# Changing a nanobody against an anti-anti-sigma factor

The target is an anti-anti-sigma factor from a Rhodospirillaceae bacterium.

Target sequence: MEYNTSKIADGLEVDLIGRLTFDEHTVCRQLIRELTEDDSNNKIINLSNLEFIDSAGLGLLLRIQDACSKAGQTLSLRVLSDGQVQKMLQVARFDQLVPYV

Starting nanobody, numbered sequentially along the chain: QVQLVESGGGLVQAGGSLRLSCAVSGRSAALATMGWFRQAPGKEREFVAGIDLDDGTTYVADSAKGRFTISRDNAKNSVYLQMDSLKPEDTALYYCAADYLPFGPGSYRAEEYDYWGQGTQVTVSS

Predicted starting complex, target first:
Amino acid sequence: MEYNTSKIADGLEVDLIGRLTFDEHTVCRQLIRELTEDDSNNKIINLSNLEFIDSAGLGLLLRIQDACSKAGQTLSLRVLSDGQVQKMLQVARFDQLVPYV
Amino acid sequence: QVQLVESGGGLVQAGGSLRLSCAVSGRSAALATMGWFRQAPGKEREFVAGIDLDDGTTYVADSAKGRFTISRDNAKNSVYLQMDSLKPEDTALYYCAADYLPFGPGSYRAEEYDYWGQGTQVTVSS
């Protein structure tokens, strides 16, 4: 998995690309570091370009949210209306766990 | 950025005790795991003890089990390693380490930690 970051008004948006699975620990650690070291309070993870996520990947998103929350930051998700990623999030009722933009 | 500063090392006779401290400063709120590693001359860093910062669960290497205890003080933002019944084989440079992921199978390996202190020397005389 790869990601790109971009500055937004009073925040940072991260665009995830590829697959988010159990094997993404190293990328997840790097992402937490980048998000929590950035002083802006508004953080968005954009899942629009993510092709696949499994249950382990959902756990990584929750870890990222917890890290941002402990740093005093608000994490939100940008989710497409269809596709495998939207369906996986829907089955998990993930909108009850992490706010969507 | 996160900074880790160890203290409490020194020279001690075999059978004695030492208490190492690791003070955490900077943007540390997102840290999930802390640990102690040690490195003797000519050897690789090895895991000594670790703690999950969310639930307080502790982990101790087999070589230190029953002799070493890791603990934390949330108010002082510090982690401690109490070392009892010290042996000459415990002589090493002791490092504090921290990471953003919760303690798991990878946490026994030094490469899984993002932040490191400069180390404190423990020397156990025979």

All structures and binding effects here are computed, and would take experiments to confirm.

## Y100W

The mutant Y100W, in the nanobody's CDR3, is predicted to bind far worse than its parent, the starting design. Y100 packs against the target's helical residues I32 and R33, and its backbone hydrogen-bonds to R63. With tryptophan, no reliable binding arrangement emerges. The larger ring may not fit, and Y100 stays.

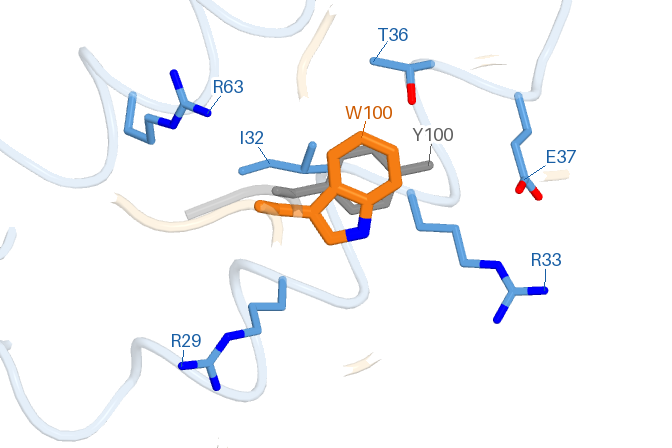
Y100W near target I32, R33 and R63, with the old side chain gray, the new one orange and target residues blue. Only one of the repeated predictions is pictured each time, with dashes for its possible hydrogen bonds; some don't hold up in repeat predictions, and the text doesn't count them.

## L101F

Next door, L101F leaves predicted binding about the same. Leucine rests against the target's H25 and R29, and phenylalanine keeps these partners while also reaching L60 and R63. Touching more of the target brings no evident benefit, so the parent keeps leucine.

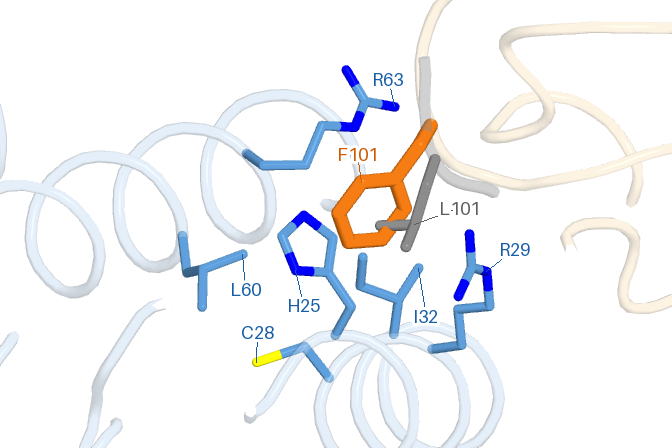
L101F with target H25, R29, L60 and R63.

## P102D

With P102D in CDR3, the nanobody is predicted to bind better. Proline only packs against the target's R63, whereas aspartate forms a salt bridge with it. Elsewhere, the nanobody's D54 also pairs with R63, and its E112 gains a hydrogen bond to target H25. Placing an acid beside the arginine plausibly helps, as may the freer backbone. This mutant becomes the parent.

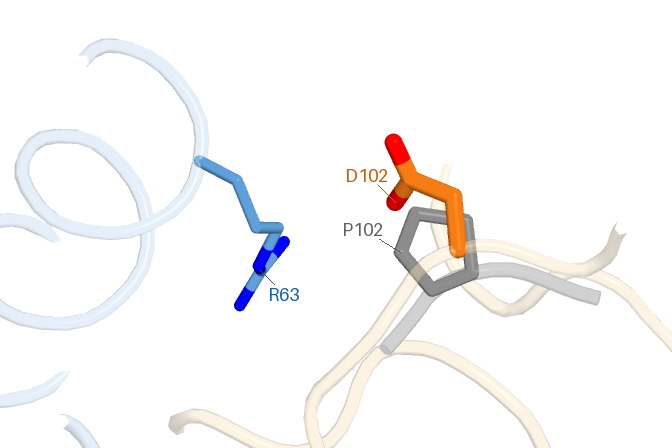
P102D beside target R63.

## D54Y

The CDR2 mutant D54Y is predicted to bind much worse. D54 forms salt bridges with the target's R63 and K70, though it also lies near the like-charged D66. Tyrosine leaves the complex without a dependable model. Pairing with the basic residues seems to outweigh the repulsion, although added bulk could also be at fault. D54 is retained.

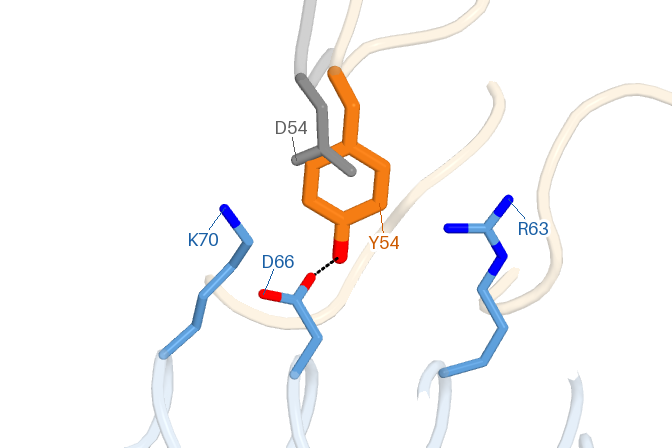
D54Y among target R63, D66 and K70.

## R27Y

Predicted binding falls sharply with R27Y in CDR1. R27 hydrogen-bonds to the backbone of the target's T36 and E37, packs against E37 and forms a salt bridge with D39 in the following loop. The mutant has no convincing placement on the target. Tyrosine probably cannot replace arginine's charge and hydrogen-bond donors at this acidic helix end, and R27 remains.

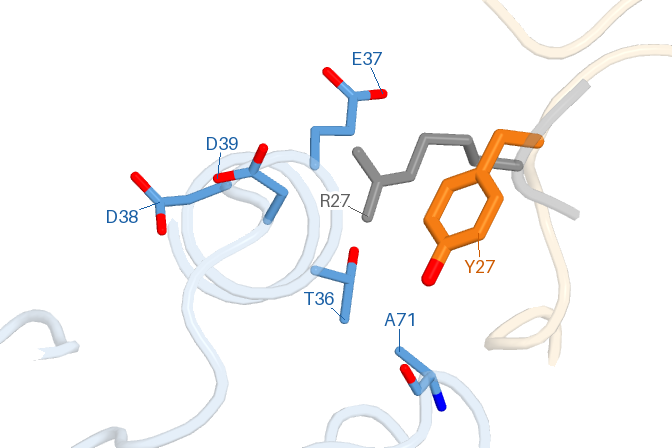
R27Y near target T36, E37 and D39.

## Y100W with D102 present

Made in the current parent, Y100W is again predicted to bind far worse. Tyrosine still contacts the target's I32, R33 and R63, and tryptophan again yields no trustworthy complex. The nearby D102 does not appear to make room for the larger ring, so the change is dropped.

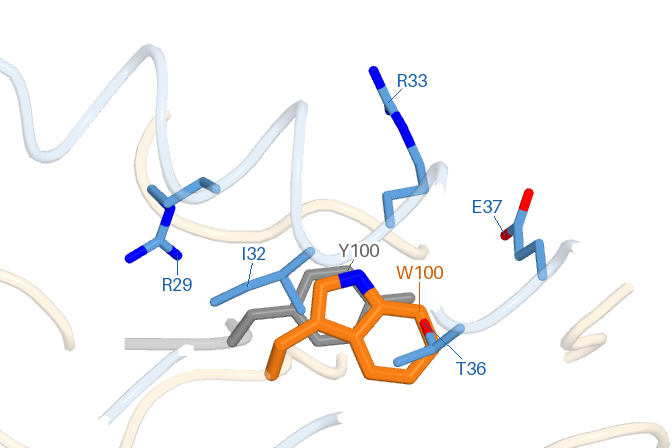
Y100W with target R29, I32 and R33.

## L101H

The mutant L101H is predicted to bind much worse than the parent. Leucine's packing against target H25 and R29 gives way to an uncertain binding arrangement. Since phenylalanine is tolerated here, histidine's polarity is a likelier cause than its ring shape. Leucine stays.

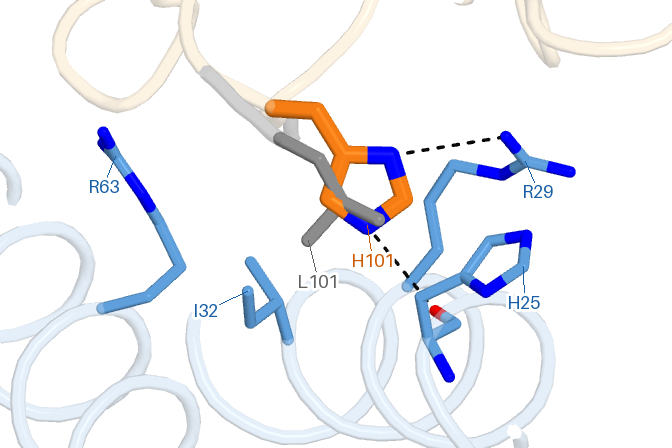
L101H near target H25 and R29.

## D114E

Lengthening a CDR3 acid with D114E gives a mutant predicted to bind better. In the parent, D114 packs against target R29 and forms a salt bridge with R33, and glutamate keeps only the bridge. Meanwhile, the nanobody's F103 settles against target F22, H25 and L60, and its D102 loses the bridge to R63. The extra reach may let the loop sit more favorably, though these shifts cannot be weighed separately. E114 is carried forward.

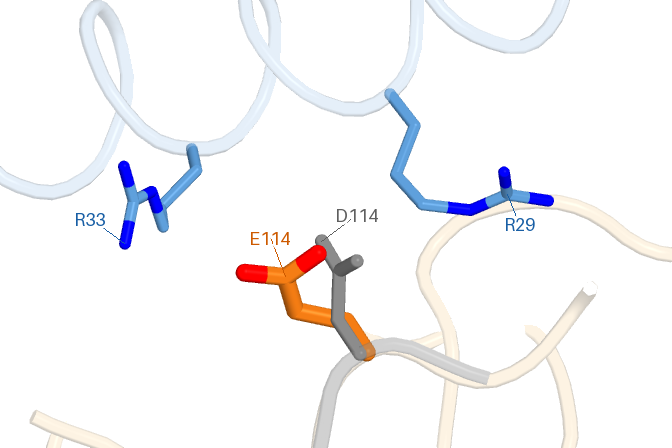
D114E beside target R29 and R33.

## E114M

At the same position, E114M is predicted to bind better than the glutamate parent. The salt bridge to target R33 disappears, and methionine instead lies along R29, Q30 and R33. Arginine and glutamine have hydrocarbon stems that can support a flexible nonpolar side chain. Taken with D114E, this suggests that reach and packing matter more here than charge. The methionine mutant is the new parent.

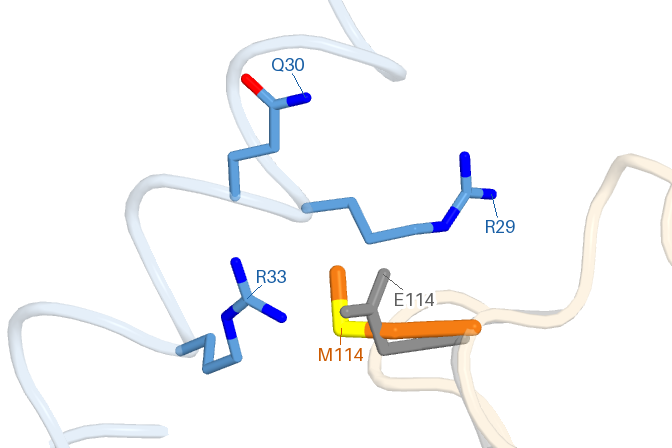
E114M with target R29, Q30 and R33.

## Y100E

The change Y100E brings a large drop in predicted binding. Tyrosine packs against the target's I32 and R33, while glutamate produces no credible complex despite the arginines nearby. Together with the tryptophan results, this points to a site that suits a ring of about tyrosine's size. Y100 is kept.

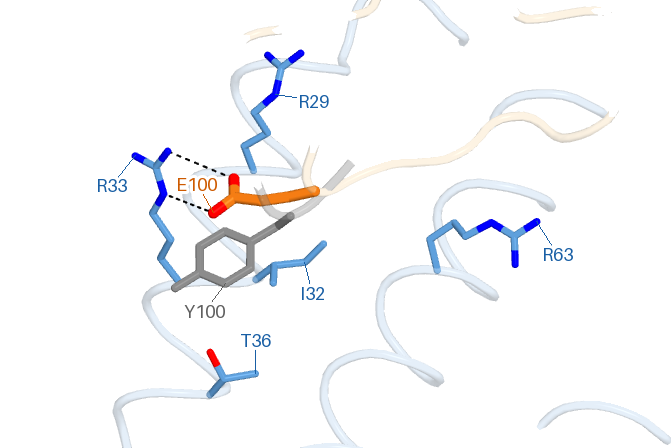
Y100E near target R29, I32 and R33.

## L101S

With L101S, the nanobody is predicted to bind far worse. Serine only grazes target H25 and R29, where leucine packs, and the nanobody's F103 loses its hold on F22 and H25. Nanobody D102 regains its bridge to target R63 and Y115 hydrogen-bonds to E37, but these apparently cannot offset the lost packing. The parent stands.

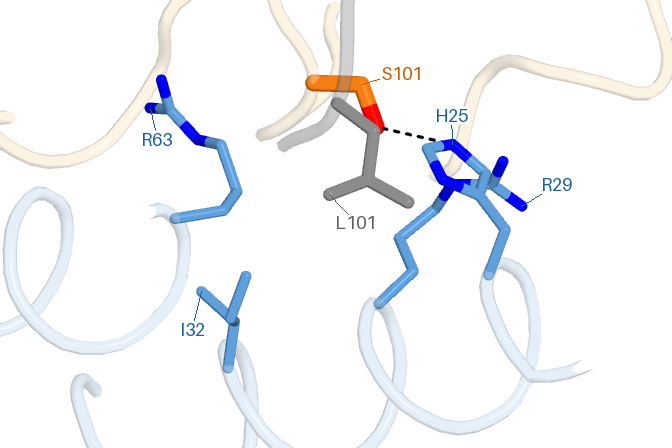
L101S with target H25, R29, I32 and R63.

## E111W

The CDR3 mutant E111W is predicted to bind worse. E111 merely brushes the target's R29, and tryptophan finds no consistent partner. These contacts do not explain the loss, and glutamate stays.

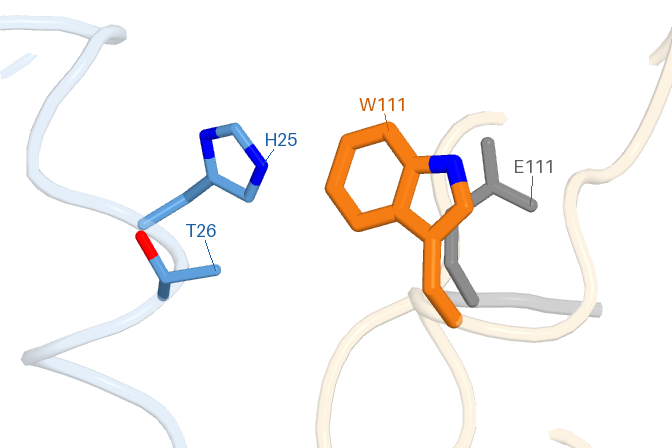
E111W near target H25 and T26.

## D99Q

Much worse binding is predicted for D99Q, also in CDR3. D99 both packs against target R29 and forms a salt bridge with it, but neutral glutamine keeps only the packing. The nanobody's F103 leaves target F22 and H25, and its E112 trades a hydrogen bond to H25 for packing on R29. Gains from D102 to target R63 and from Y115 to E37 do not compensate. The charge at position 99 likely helps seat the loop, and D99 remains.

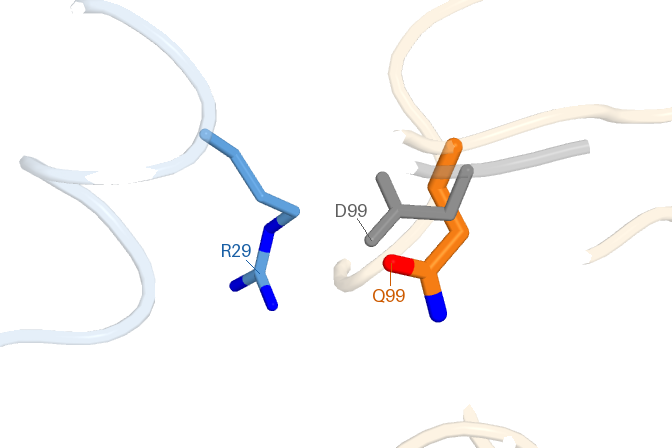
D99Q beside target R29.

## F103L

The CDR3 change F103L makes little difference to predicted binding. Phenylalanine packs against the target's F22 and H25, whereas leucine makes no steady contact. This packing therefore looks dispensable, and its loss alone probably does not account for the L101S and D99Q outcomes. The parent keeps F103.

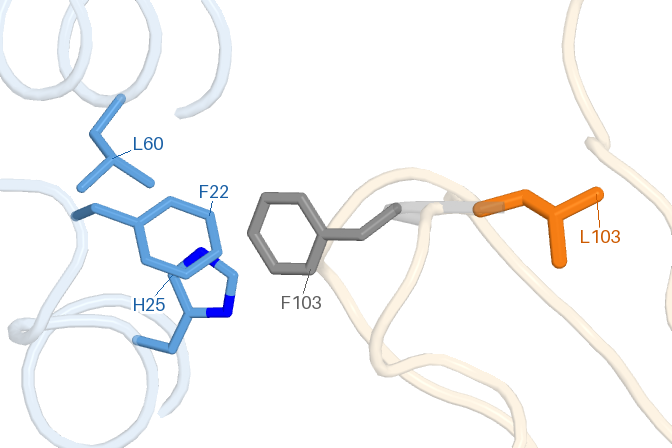
F103L near target F22, H25 and L60.

## D99Y

The mutant D99Y is predicted to bind far worse. Tyrosine removes the charge that pairs with target R29, and no reliable complex is obtained. Glutamine and tyrosine differ in shape but are both neutral, which supports the idea that this position needs an acid. D99 is retained.

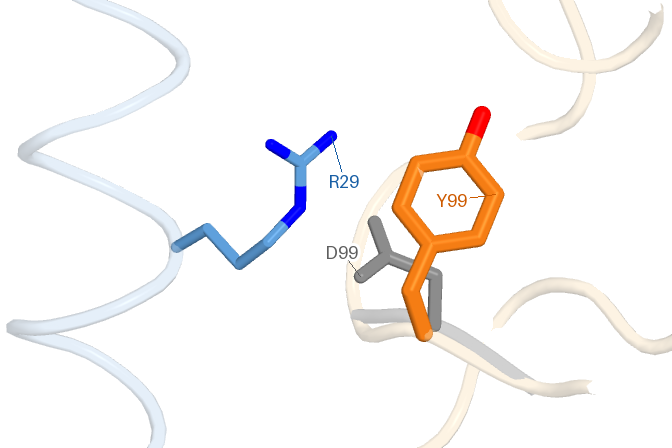
D99Y beside target R29, with the mutant laid onto the earlier design's pose.

## L101W

For L101W, predicted binding is much worse. Leucine packs against target H25 and R29, while tryptophan leaves H25 and contacts R29, I32, L60 and R63. Elsewhere, the nanobody's R27 loses its hydrogen bond to the backbone of target E37, E112 loses its bond to H25, and M114 comes away from Q30. The bulky ring may be pushing the nanobody out of position, and leucine stays.

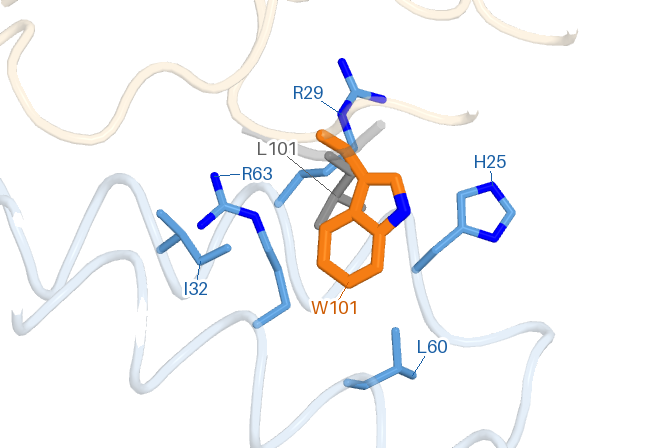
L101W among target H25, R29, I32, L60 and R63.

## What this target wants from a binder

The best design carries P102D and D114M, the latter reached through glutamate. It is predicted to bind far better than the starting nanobody, and its interface is modelled with confidence.

Final sequence: QVQLVESGGGLVQAGGSLRLSCAVSGRSAALATMGWFRQAPGKEREFVAGIDLDDGTTYVADSAKGRFTISRDNAKNSVYLQMDSLKPEDTALYYCAADYLDFGPGSYRAEEYMYWGQGTQVTVSS

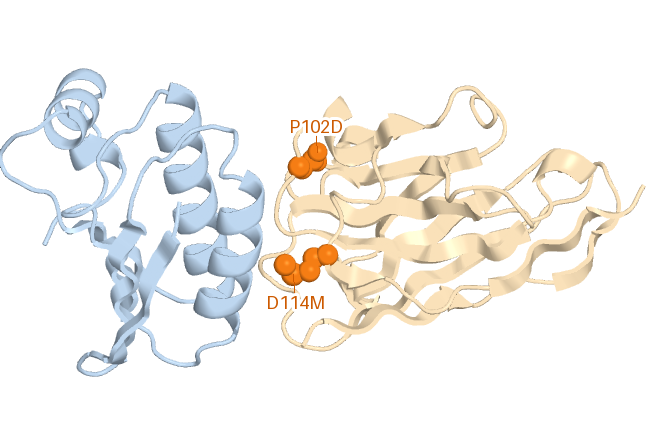
The whole final complex, with the target pale blue, the nanobody pale orange and side chains that differ from the start as orange spheres.

The predictions favor matching charges across a largely helical, arginine-rich surface. The nanobody's D99 pairs with target R29, D54 with K70, and R27 with D39 and the backbone of E37. Nanobody E112 also engages target R29 and H25, though it is never changed. Aspartate is preferred to proline at nanobody position 102, even though its bridge to target R63 is absent from the final model.

Between these charges, the predictions favor packing residues of the proper size. Nanobody position 100 suits tyrosine against target I32 and R33. Position 101 takes leucine or phenylalanine against H25 and R29, and position 114 does best with methionine along R29, Q30 and R33. Position 103 is more forgiving and accepts leucine.

The changes the predictions disfavor are neutral replacements for the nanobody's R27, D54 or D99, an acid at 100, a polar side chain at 101, and tryptophan at 100, 101 or 111.